# A minibinder against an AbrB/MazE/SpoVT family protein

A phenylalanine on one of the target's strands lay at the centre of this site, with a histidine beside it and lysines nearby. The target was an AbrB/MazE/SpoVT family DNA-binding domain-containing protein from Actinomycetota.

Target sequence: MDTGIVRKMDDLGRIVIPAETRRLFNIREGDQLTIWVDGENITMRKLEATCTFCGSTEGVKAFHGKGICPTCKAELQNGSL

Starting minibinder, 89 residues: SRERLREIISVMYYLLYLLIESEEELGNFEDAVRAVAREKSREDIRMIIEGLELVRDGKADPKLQKTFRAFLDDEDLEEMIRIFKEALN

A model of the two together, with the target as the first chain:
């Protein structure tokens, strides 16, 4: 049974995500993670700020828990998408 | 009629645009829906209700259907319909 990879937290609350884990999830420097408690577990997920319609990462803003970029928003304003 | 369906489609795309603007400003989806409902004419509200019901029932224009369903589930659509119907009273 796999017990996972042990890492020590420092006095500022920092912990290193193992390099193998970062590669598996394509997590790079500057990426954001959502962190939450699930029972006795601390769970993390890579935050993807992408447009729901076109996948753009530029200027994306939240709407109802998902992303939309300014280009697709403008298409809605003009009655087309 | 075909002309009314085109009007409904246009009204529905603009509704989504307004909801995006309003939720960004207000920080809450239900508040955004209520704010939009207060600003719309009775005729626009009737078209919005008709359009939301078409989307809920899977009978809307296919592109409109896909666009709305990208953000909104059945529970969202029912709540929106309820709010807009209240605004007609």
């Amino acid at each position: 049974m796999d017990t996972g990879i042990v890492r020590k937290m420092d006095d500022l609350g920092r912990i290193v995500i193992p390099a193998e884990t970062r590669r598996l999830f394509n997590i790079r420097e500057g990426d954001q993670l959502t962190i939450w408690v699930d029972g006795e577990n601390i769970t993390m997920r890579k935050l993807e700020a992408t447009c729901t319609f076109c996948g753009s990462t530029e200027g994306v803003k939240a709407f109802h828990g998902k992303g939309i970029c300014p280009t697709c928003k403008a298409e809605l304003q003009n009655g087309s998408l | 009629s075909r002309e009314r369906l085109r009007e409904i489609i246009s009204v529905m795309y603009y509704l989504l645009y307004l909801l995006i603007e309003s939720e960004e400003e207000l920080g809450n989806f239900e508040d955004a829906v209520r704010a939009v409902a207060r600003e719309k004419s009775r005729e626009d509200i009737r078209m919005i209700i008709e359009g939301l019901e078409l989307v809920r029932d899977g009978k809307a224009d296919p592109k409109l259907q896909k666009t709305f369903r990208a953000f909104l589930d059945d529970e969202d659509l029912e709540e929106m319909i309820r709010i807009f119907k209240e605004a007609l009273n």

All structures and shifts in binding described here were computed, and none was checked by experiment.

In the starting model, binder Leu16, Leu19, Ile20 and Glu23 on helix 1, Phe29 on helix 2 and Phe71 on helix 4 surrounded that phenylalanine, target Phe63. Helix 1 also lay against the target helix bearing Lys73, Leu76 and Gln77. Each variant was made from, and compared with, the best design so far, called the parent.

## p.Leu19Ile, p.Glu21Tyr and p.Asp76Arg

Against the target, this variant was predicted to perform far worse than the parent, and it yielded no reliable complex. In the parent, binder Leu19 touched target Phe63, Glu21 formed a salt bridge with target Lys73, and Asp76 hydrogen-bonded to target His64. Losing both acids and adding an arginine probably suited this lysine-rich surface poorly.

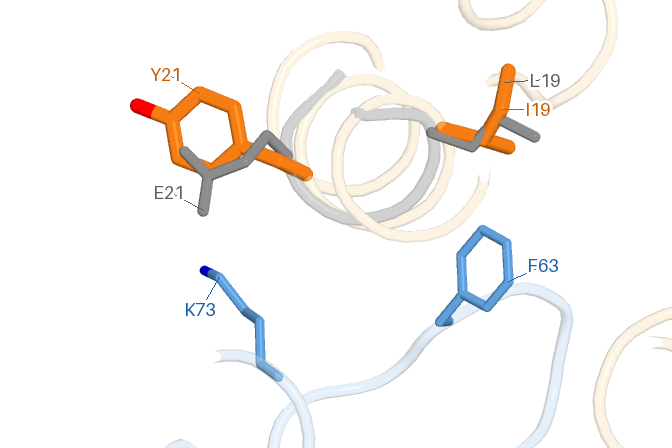
Binder p.Glu21Tyr and p.Leu19Ile are laid onto the parent's pose, with old side chains gray, new ones orange, and target Phe63 and Lys73 blue. Dashes in these pictures mark polar contacts in a single prediction; only those that persist from model to model count as bonds in the text.

## p.Leu19Ser, p.Glu23Met and p.Asp76Arg

This variant was predicted to be strongly affinity-lowering, and could not be placed with confidence. Serine offered little to cover target Phe63, and methionine could hardly replace the hydrogen bond from binder Glu23 to the backbone of target His64. Binder Arg76 was again a suspect, but was never tested alone.

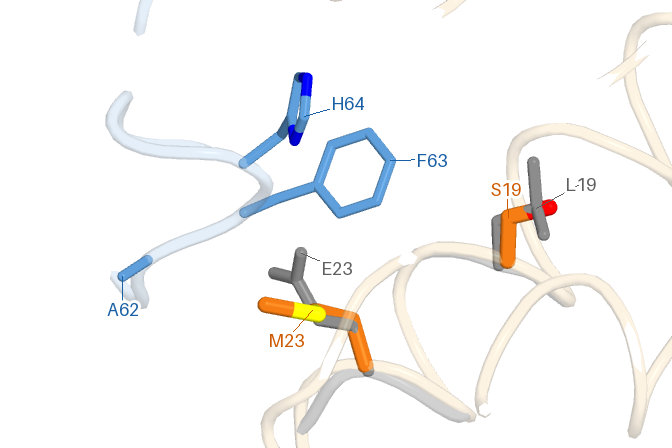
Binder p.Glu23Met and p.Leu19Ser are laid onto the parent's pose beside target Ala62, Phe63 and His64.

## p.Ile45Gln, p.Asp61Gln and p.Leu72Phe

With these changes installed, the design was predicted to be a superior binder, and it became the parent. Binder Leu72, in a loop, had only grazed target His64, whereas Phe72 packed against both Phe63 and His64. Binder Tyr13 also gained contact with target Ser80 and Leu81. Binder positions 45 and 61 made no steady contact before or after, so the added ring was the likeliest explanation, although indirect effects could not be excluded.

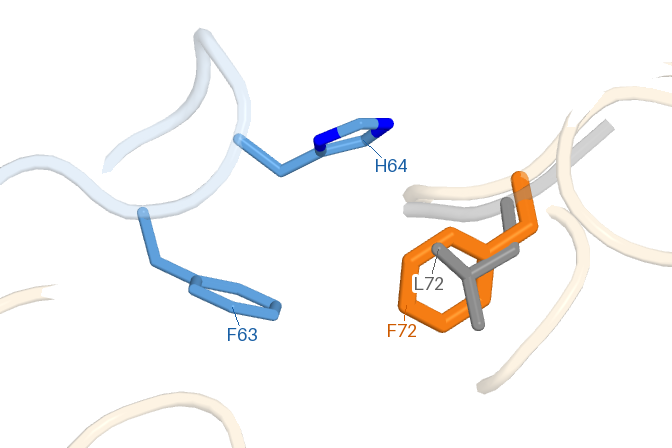
Binder p.Leu72Phe is shown with target Phe63 and His64.

## p.Glu3Arg, p.Glu53Lys and p.Phe71Leu

The computed effect of these changes on affinity was beneficial, and all three were carried forward into the new parent. Binder Leu71 kept target Phe53, Phe63 and Lys66 but gave up Thr52 and Ile68. Binder Leu16 also lost target Phe63, and binder Lys63 stopped packing against target Leu81. The contacts did not explain the gain. Leucine may have fitted better beside binder Phe72, or the charge reversals, both off the interface, may have acted indirectly.

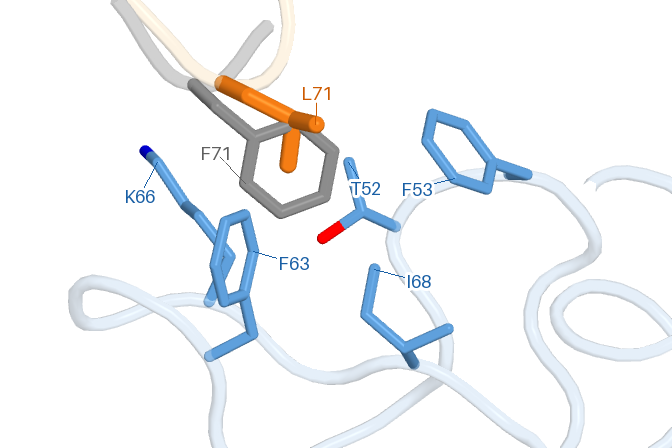
Binder p.Phe71Leu is shown with target Thr52, Phe53, Phe63, Lys66 and Ile68.

## p.Glu23Lys, p.Phe29Trp and p.Leu71Ile

This mutant was expected to bind about as well as the parent, which was retained. Binder Lys23 still lay against target Phe63 but lost the hydrogen bond to the His64 backbone, while binder Trp29 covered both residues. Binder Ile71 exchanged target Lys66 for His64, and binder Leu16 regained target Phe63. Small gains and losses may have cancelled.

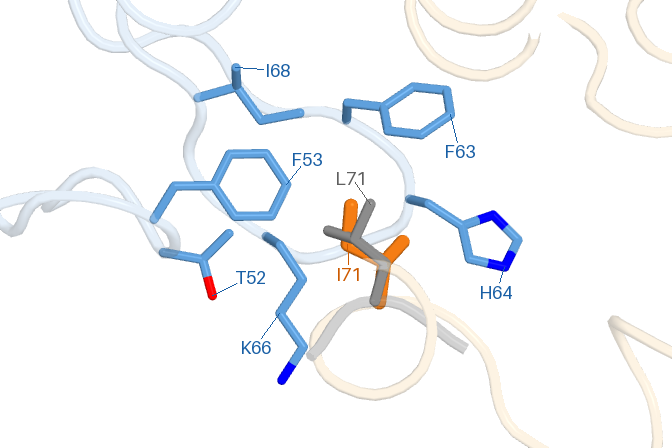
Binder p.Leu71Ile is shown with target residues including Phe53, Phe63, His64 and Lys66.

## p.Tyr14Thr, p.Phe29Leu and p.Asp76Glu

These changes were expected to weaken the complex. Binder Leu29 and Glu76 kept their predecessors' partners, but Thr14 no longer reached target Gln77. Binder Tyr17 also lost its hydrogen bond to that glutamine and its packing against target Leu76, suggesting a looser hold on the target helix.

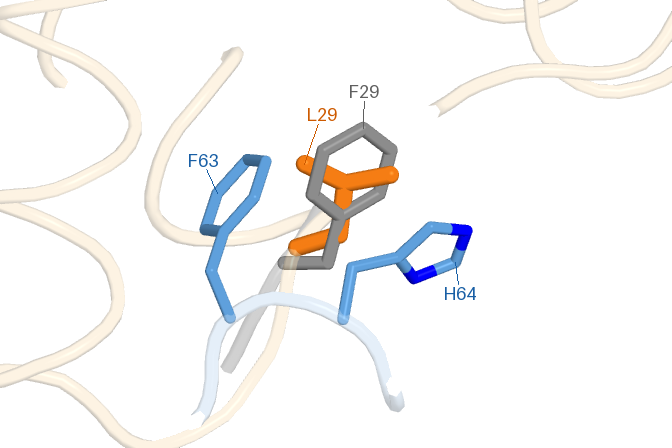
Binder p.Phe29Leu is shown with target Phe63 and His64.

## p.Tyr14Gly, p.Leu19Lys and p.Glu24Asn

This variant performed far worse than the parent in the prediction, with no trustworthy binding mode. Binder Glu24 had formed salt bridges with target Lys61 and Lys73, which neutral asparagine could not do. Glycine may also have destabilised helix 1, while lysine put a charge where leucine had met target Phe63.

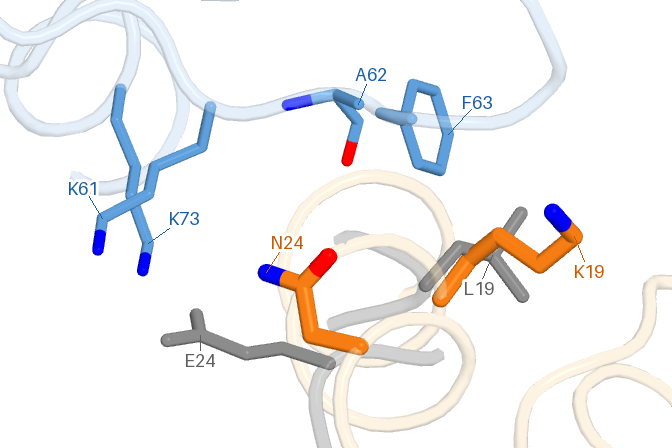
Binder p.Glu24Asn and p.Leu19Lys are shown with target Lys61, Ala62, Phe63 and Lys73.

## p.Tyr14Arg, p.Glu24Ser and p.Asp76Glu

The prediction marked this variant as strongly affinity-lowering. Binder Arg14 lost target Gln77, and Ser24 lost the salt bridges to target Lys61 and Lys73, although binder Glu76 still hydrogen-bonded to target His64. The bond from binder Tyr17 to target Gln77 also disappeared, so the damage plausibly lay along helix 1.

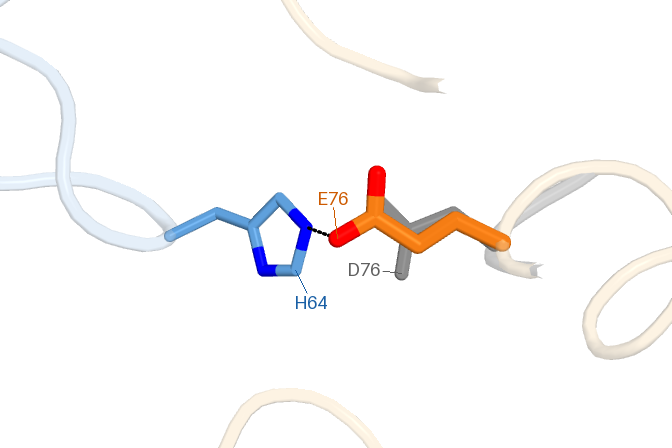
Binder p.Asp76Glu is shown with target His64.

## p.Glu23Leu, p.Lys63Ser and p.Leu71Met

With these changes, the design was predicted to be a far inferior binder. Binder Leu23 and Ser63 lost the hydrogen bonds to the target backbone at His64 and Leu81, respectively, and binder Phe29 slipped off target Phe63. Binder Met71 added target Thr52 and Ile68, but broader packing apparently did not compensate.

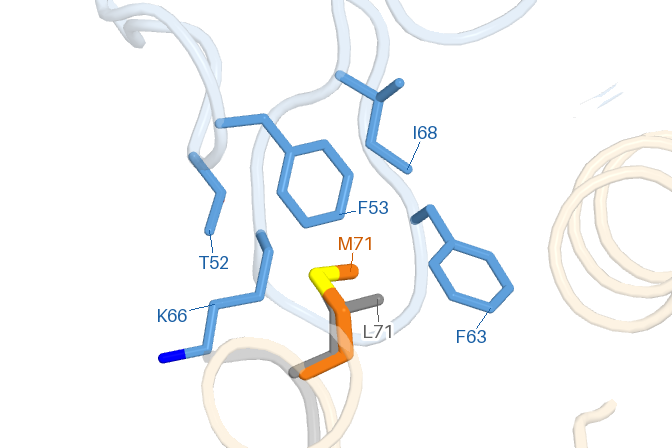
Binder p.Leu71Met is shown with target Thr52, Phe53, Phe63, Lys66 and Ile68.

## p.Tyr14Trp, p.Ile20Phe and p.Phe29Tyr

The modelled effect on affinity was severely detrimental. Binder Phe20 added target Lys61 to isoleucine's contacts and Tyr29 kept its partners, but Trp14 only brushed target Gln77. Binder Tyr13 and Tyr17 both lost target Leu76, as though the larger side chains had pushed helix 1 out of its seat.

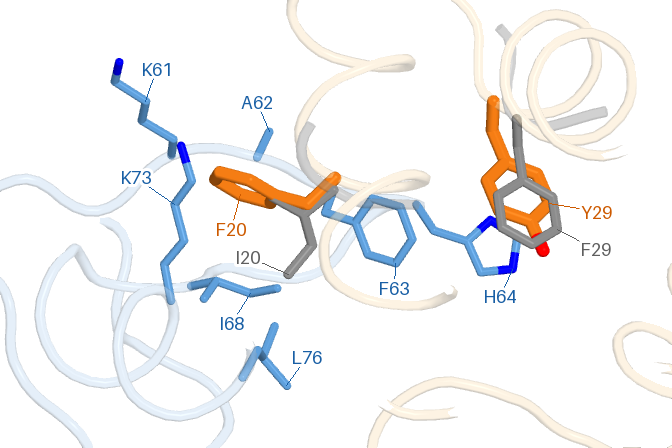
Binder p.Ile20Phe and p.Phe29Tyr are shown with target residues including Lys61, Phe63, His64, Ile68 and Lys73.

## p.Ser10Asn, p.Glu21Trp and p.Leu71Trp

This mutant was expected to bind far less avidly than the parent, and its placement was uncertain. Binder Ser10 had scarcely met target Gly79, so the likelier problems were removing the acid that paired with target Lys73 and crowding tryptophan into leucine's place against target Phe53, Phe63 and Lys66.

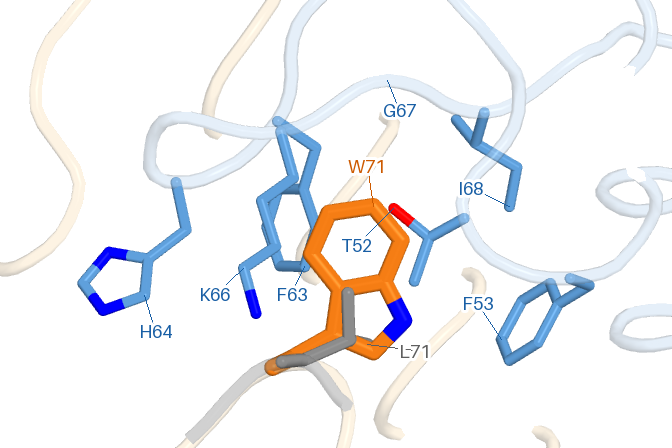
Binder p.Leu71Trp is shown with target residues including Phe53, Phe63 and Lys66.

## p.Tyr17Asn, p.Leu19Val and p.Glu23His

These changes were predicted to weaken the complex. Binder Val19 and His23 preserved the old contacts. Binder Asn17 found a hydrogen bond to the backbone of target Leu76, but lost tyrosine's bond to target Gln77 and its reach to Lys73. Binder Tyr13 and Tyr14 shed contacts too, suggesting that the tyrosines worked as a group.

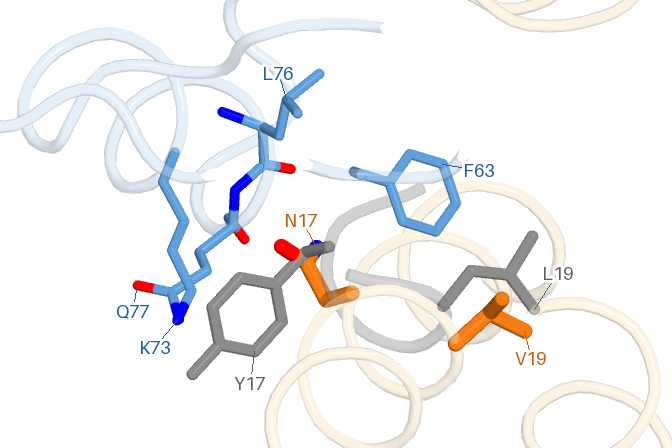
Binder p.Tyr17Asn and p.Leu19Val are shown with target Phe63, Lys73, Leu76 and Gln77.

## p.Tyr17Thr, p.Glu23Trp and p.Phe29Gln

Against the target, this variant was computed to perform far worse than the parent. Binder Thr17 lost target Lys73 and the hydrogen bond to Gln77. Binder Trp23 spread across target Ala62, Phe63 and His64 without the backbone bond, while binder Gln29 bonded to His64 but left Phe63. The new contacts seemingly could not offset losses on both patches.

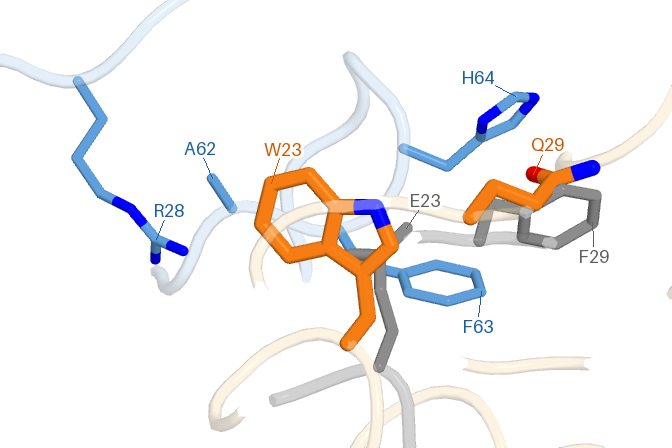
Binder p.Glu23Trp and p.Phe29Gln are shown with target Arg28, Ala62, Phe63 and His64.

## p.Tyr17His, p.Glu24Gln and p.Phe29Leu

This variant was modelled as strongly affinity-lowering. Binder Leu29 kept its partners, but His17 retained only packing against target Gln77. Binder Gln24 merely skimmed target Lys61, Ala62 and Lys73. Because glutamine is close to glutamate in size, this hinted that charge mattered at position 24.

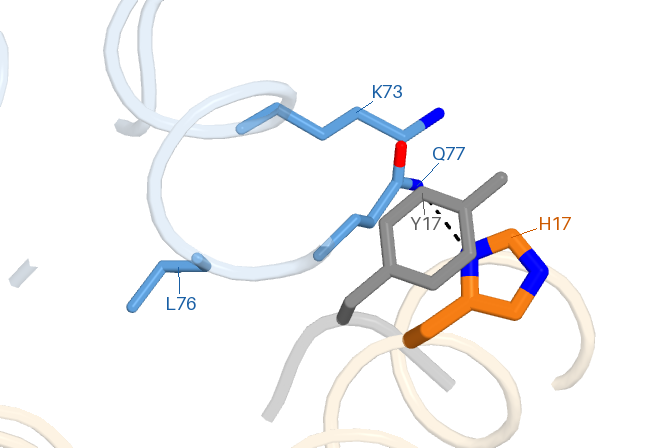
Binder p.Tyr17His is shown with target Lys73, Leu76 and Gln77.

## p.Tyr13Asn, p.Tyr17Lys and p.Ile20His

With these changes installed, the design was predicted to be a much poorer binder, and no dependable complex emerged. Binder Tyr13 and Tyr17 had covered target Leu76, and Ile20 had rested against target Phe63, Ile68 and Lys73. Polar replacements probably dismantled much of the hydrophobic face of helix 1.

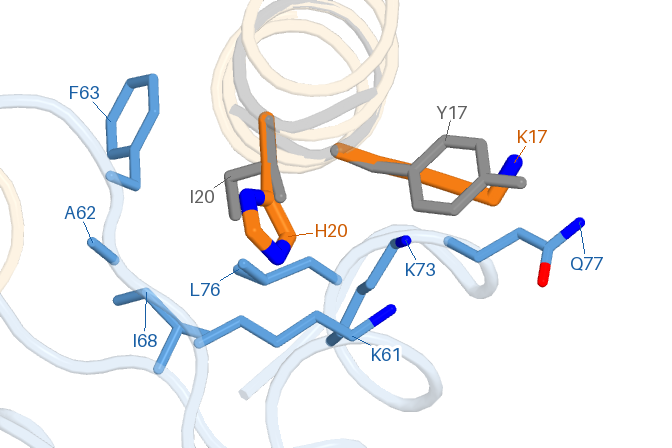
Binder p.Ile20His and p.Tyr17Lys are laid onto the parent's pose near target Phe63, Ile68, Lys73, Leu76 and Gln77.

## p.Ile20Lys, p.Thr67Met and p.Phe72Gly

The predicted effect on affinity was heavily detrimental, leaving no reliable model to inspect. Binder Lys20 would have brought a like charge near target Lys73, and Gly72 removed the ring against target Phe63 and His64. Methionine may also have fitted poorly where binder Thr67 had met target Phe53 and Leu81.

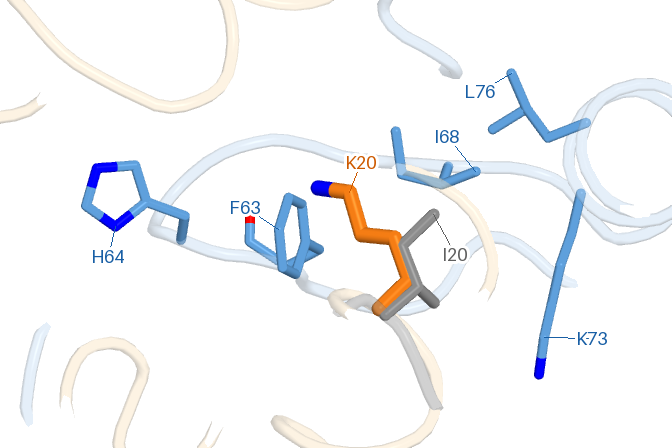
Binder p.Ile20Lys is laid onto the parent's pose near target Phe63, Ile68 and Lys73.

## p.Leu19Gln, p.Lys63Asn and p.Phe72Glu

This mutant was expected to bind far less avidly than the parent, and found no convincing position on the target. Binder Leu19 and Phe72 had flanked target Phe63, a ring that glutamine and glutamate were presumably ill suited to bury. Shortening binder Lys63 also endangered its bond to the backbone of target Leu81.

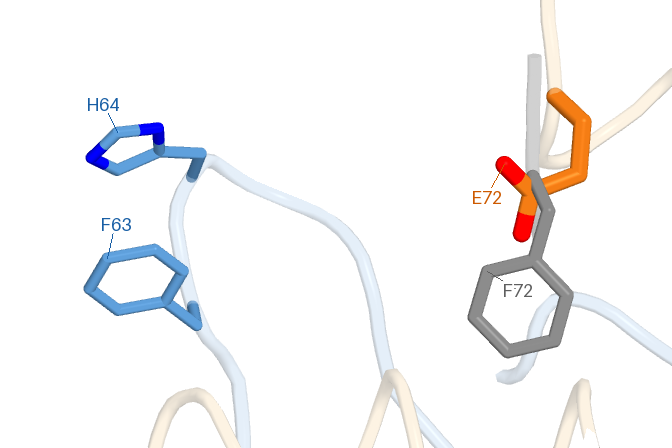
Binder p.Phe72Glu is shown with target Phe63 and His64.

## p.Tyr14Phe, p.Glu24Lys and p.Phe29Arg

These changes were expected to weaken the complex greatly, and its geometry was left uncertain. Binder Lys24 probably repelled target Lys61 and Lys73, while Arg29 put further positive charge where a ring had met target Phe63 and His64. Any effect of removing the hydroxyl from binder Tyr14 could not be separated.

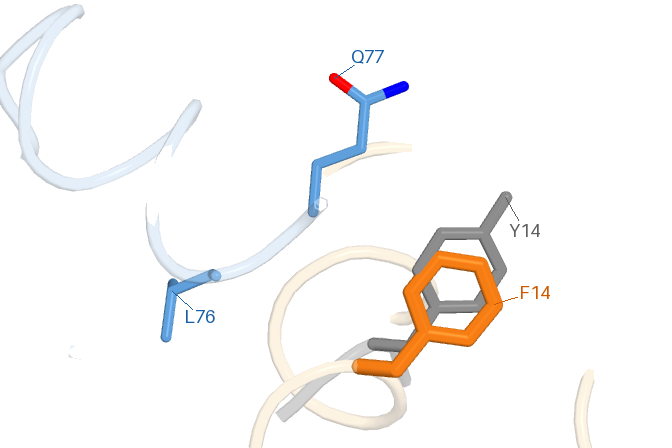
Binder p.Tyr14Phe is shown with target Leu76 and Gln77.

## p.Tyr14Met, p.Leu16Phe and p.Leu19Phe

This variant was predicted to perform far worse than the parent. Binder Phe16 and Phe19 still met target Leu76 and Phe63, respectively, but Met14 hardly reached target Gln77. Binder Tyr13 and Tyr17 lost target Leu76, again suggesting that extra bulk had displaced helix 1.

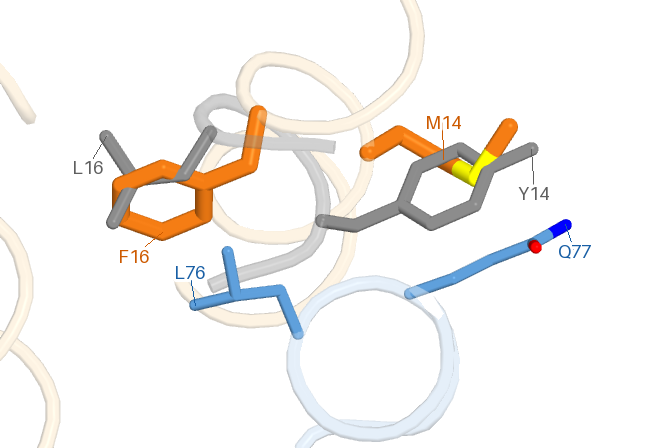
Binder p.Tyr14Met and p.Leu16Phe are shown with target Leu76 and Gln77.

## The resulting design and what the target wanted

The best design combined p.Ile45Gln, p.Asp61Gln and p.Leu72Phe with p.Glu3Arg, p.Glu53Lys and p.Phe71Leu. It was predicted to bind far better than the start, through a confidently modelled interface.

Final sequence: SRRRLREIISVMYYLLYLLIESEEELGNFEDAVRAVAREKSREDQRMIIEGLKLVRDGKAQPKLQKTFRALFDDEDLEEMIRIFKEALN

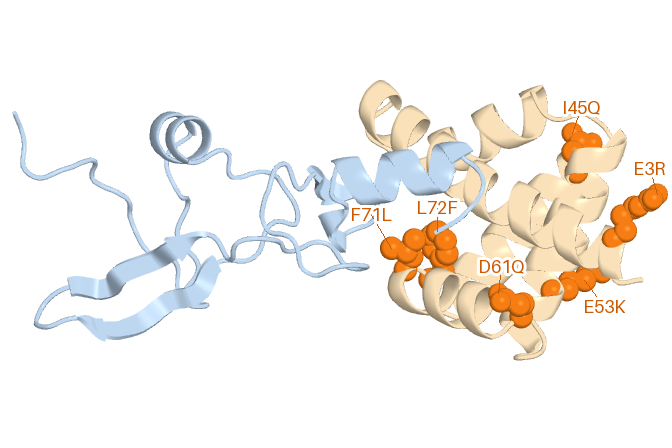
The whole final complex is shown with the target pale blue, the binder pale orange and side chains that differ from the start as orange spheres.

The predictions favored a snug hydrophobic collar around target Phe63, made of aliphatic side chains at binder positions 19, 20 and 71 and aromatic rings at 29 and 72. Along the target helix and the following loop, they favored binder Tyr13, Tyr14, Leu16 and Tyr17, with acids at binder positions 21 and 24 facing the target's lysines. At the edges, binder Asp76 and Glu23 hydrogen-bonded to target His64, while binder Lys63 and Thr67 held target Leu81. There was some latitude, since Lys23, Trp29 and Ile71 were tolerated together in the binder.

The predictions disfavored variants that made the collar polar, removed the acid at 21 or 24, replaced the tyrosines or crowded helix 1 with larger rings, even when new contacts appeared. Because changes always came in groups, each preference at a single position remained an inference.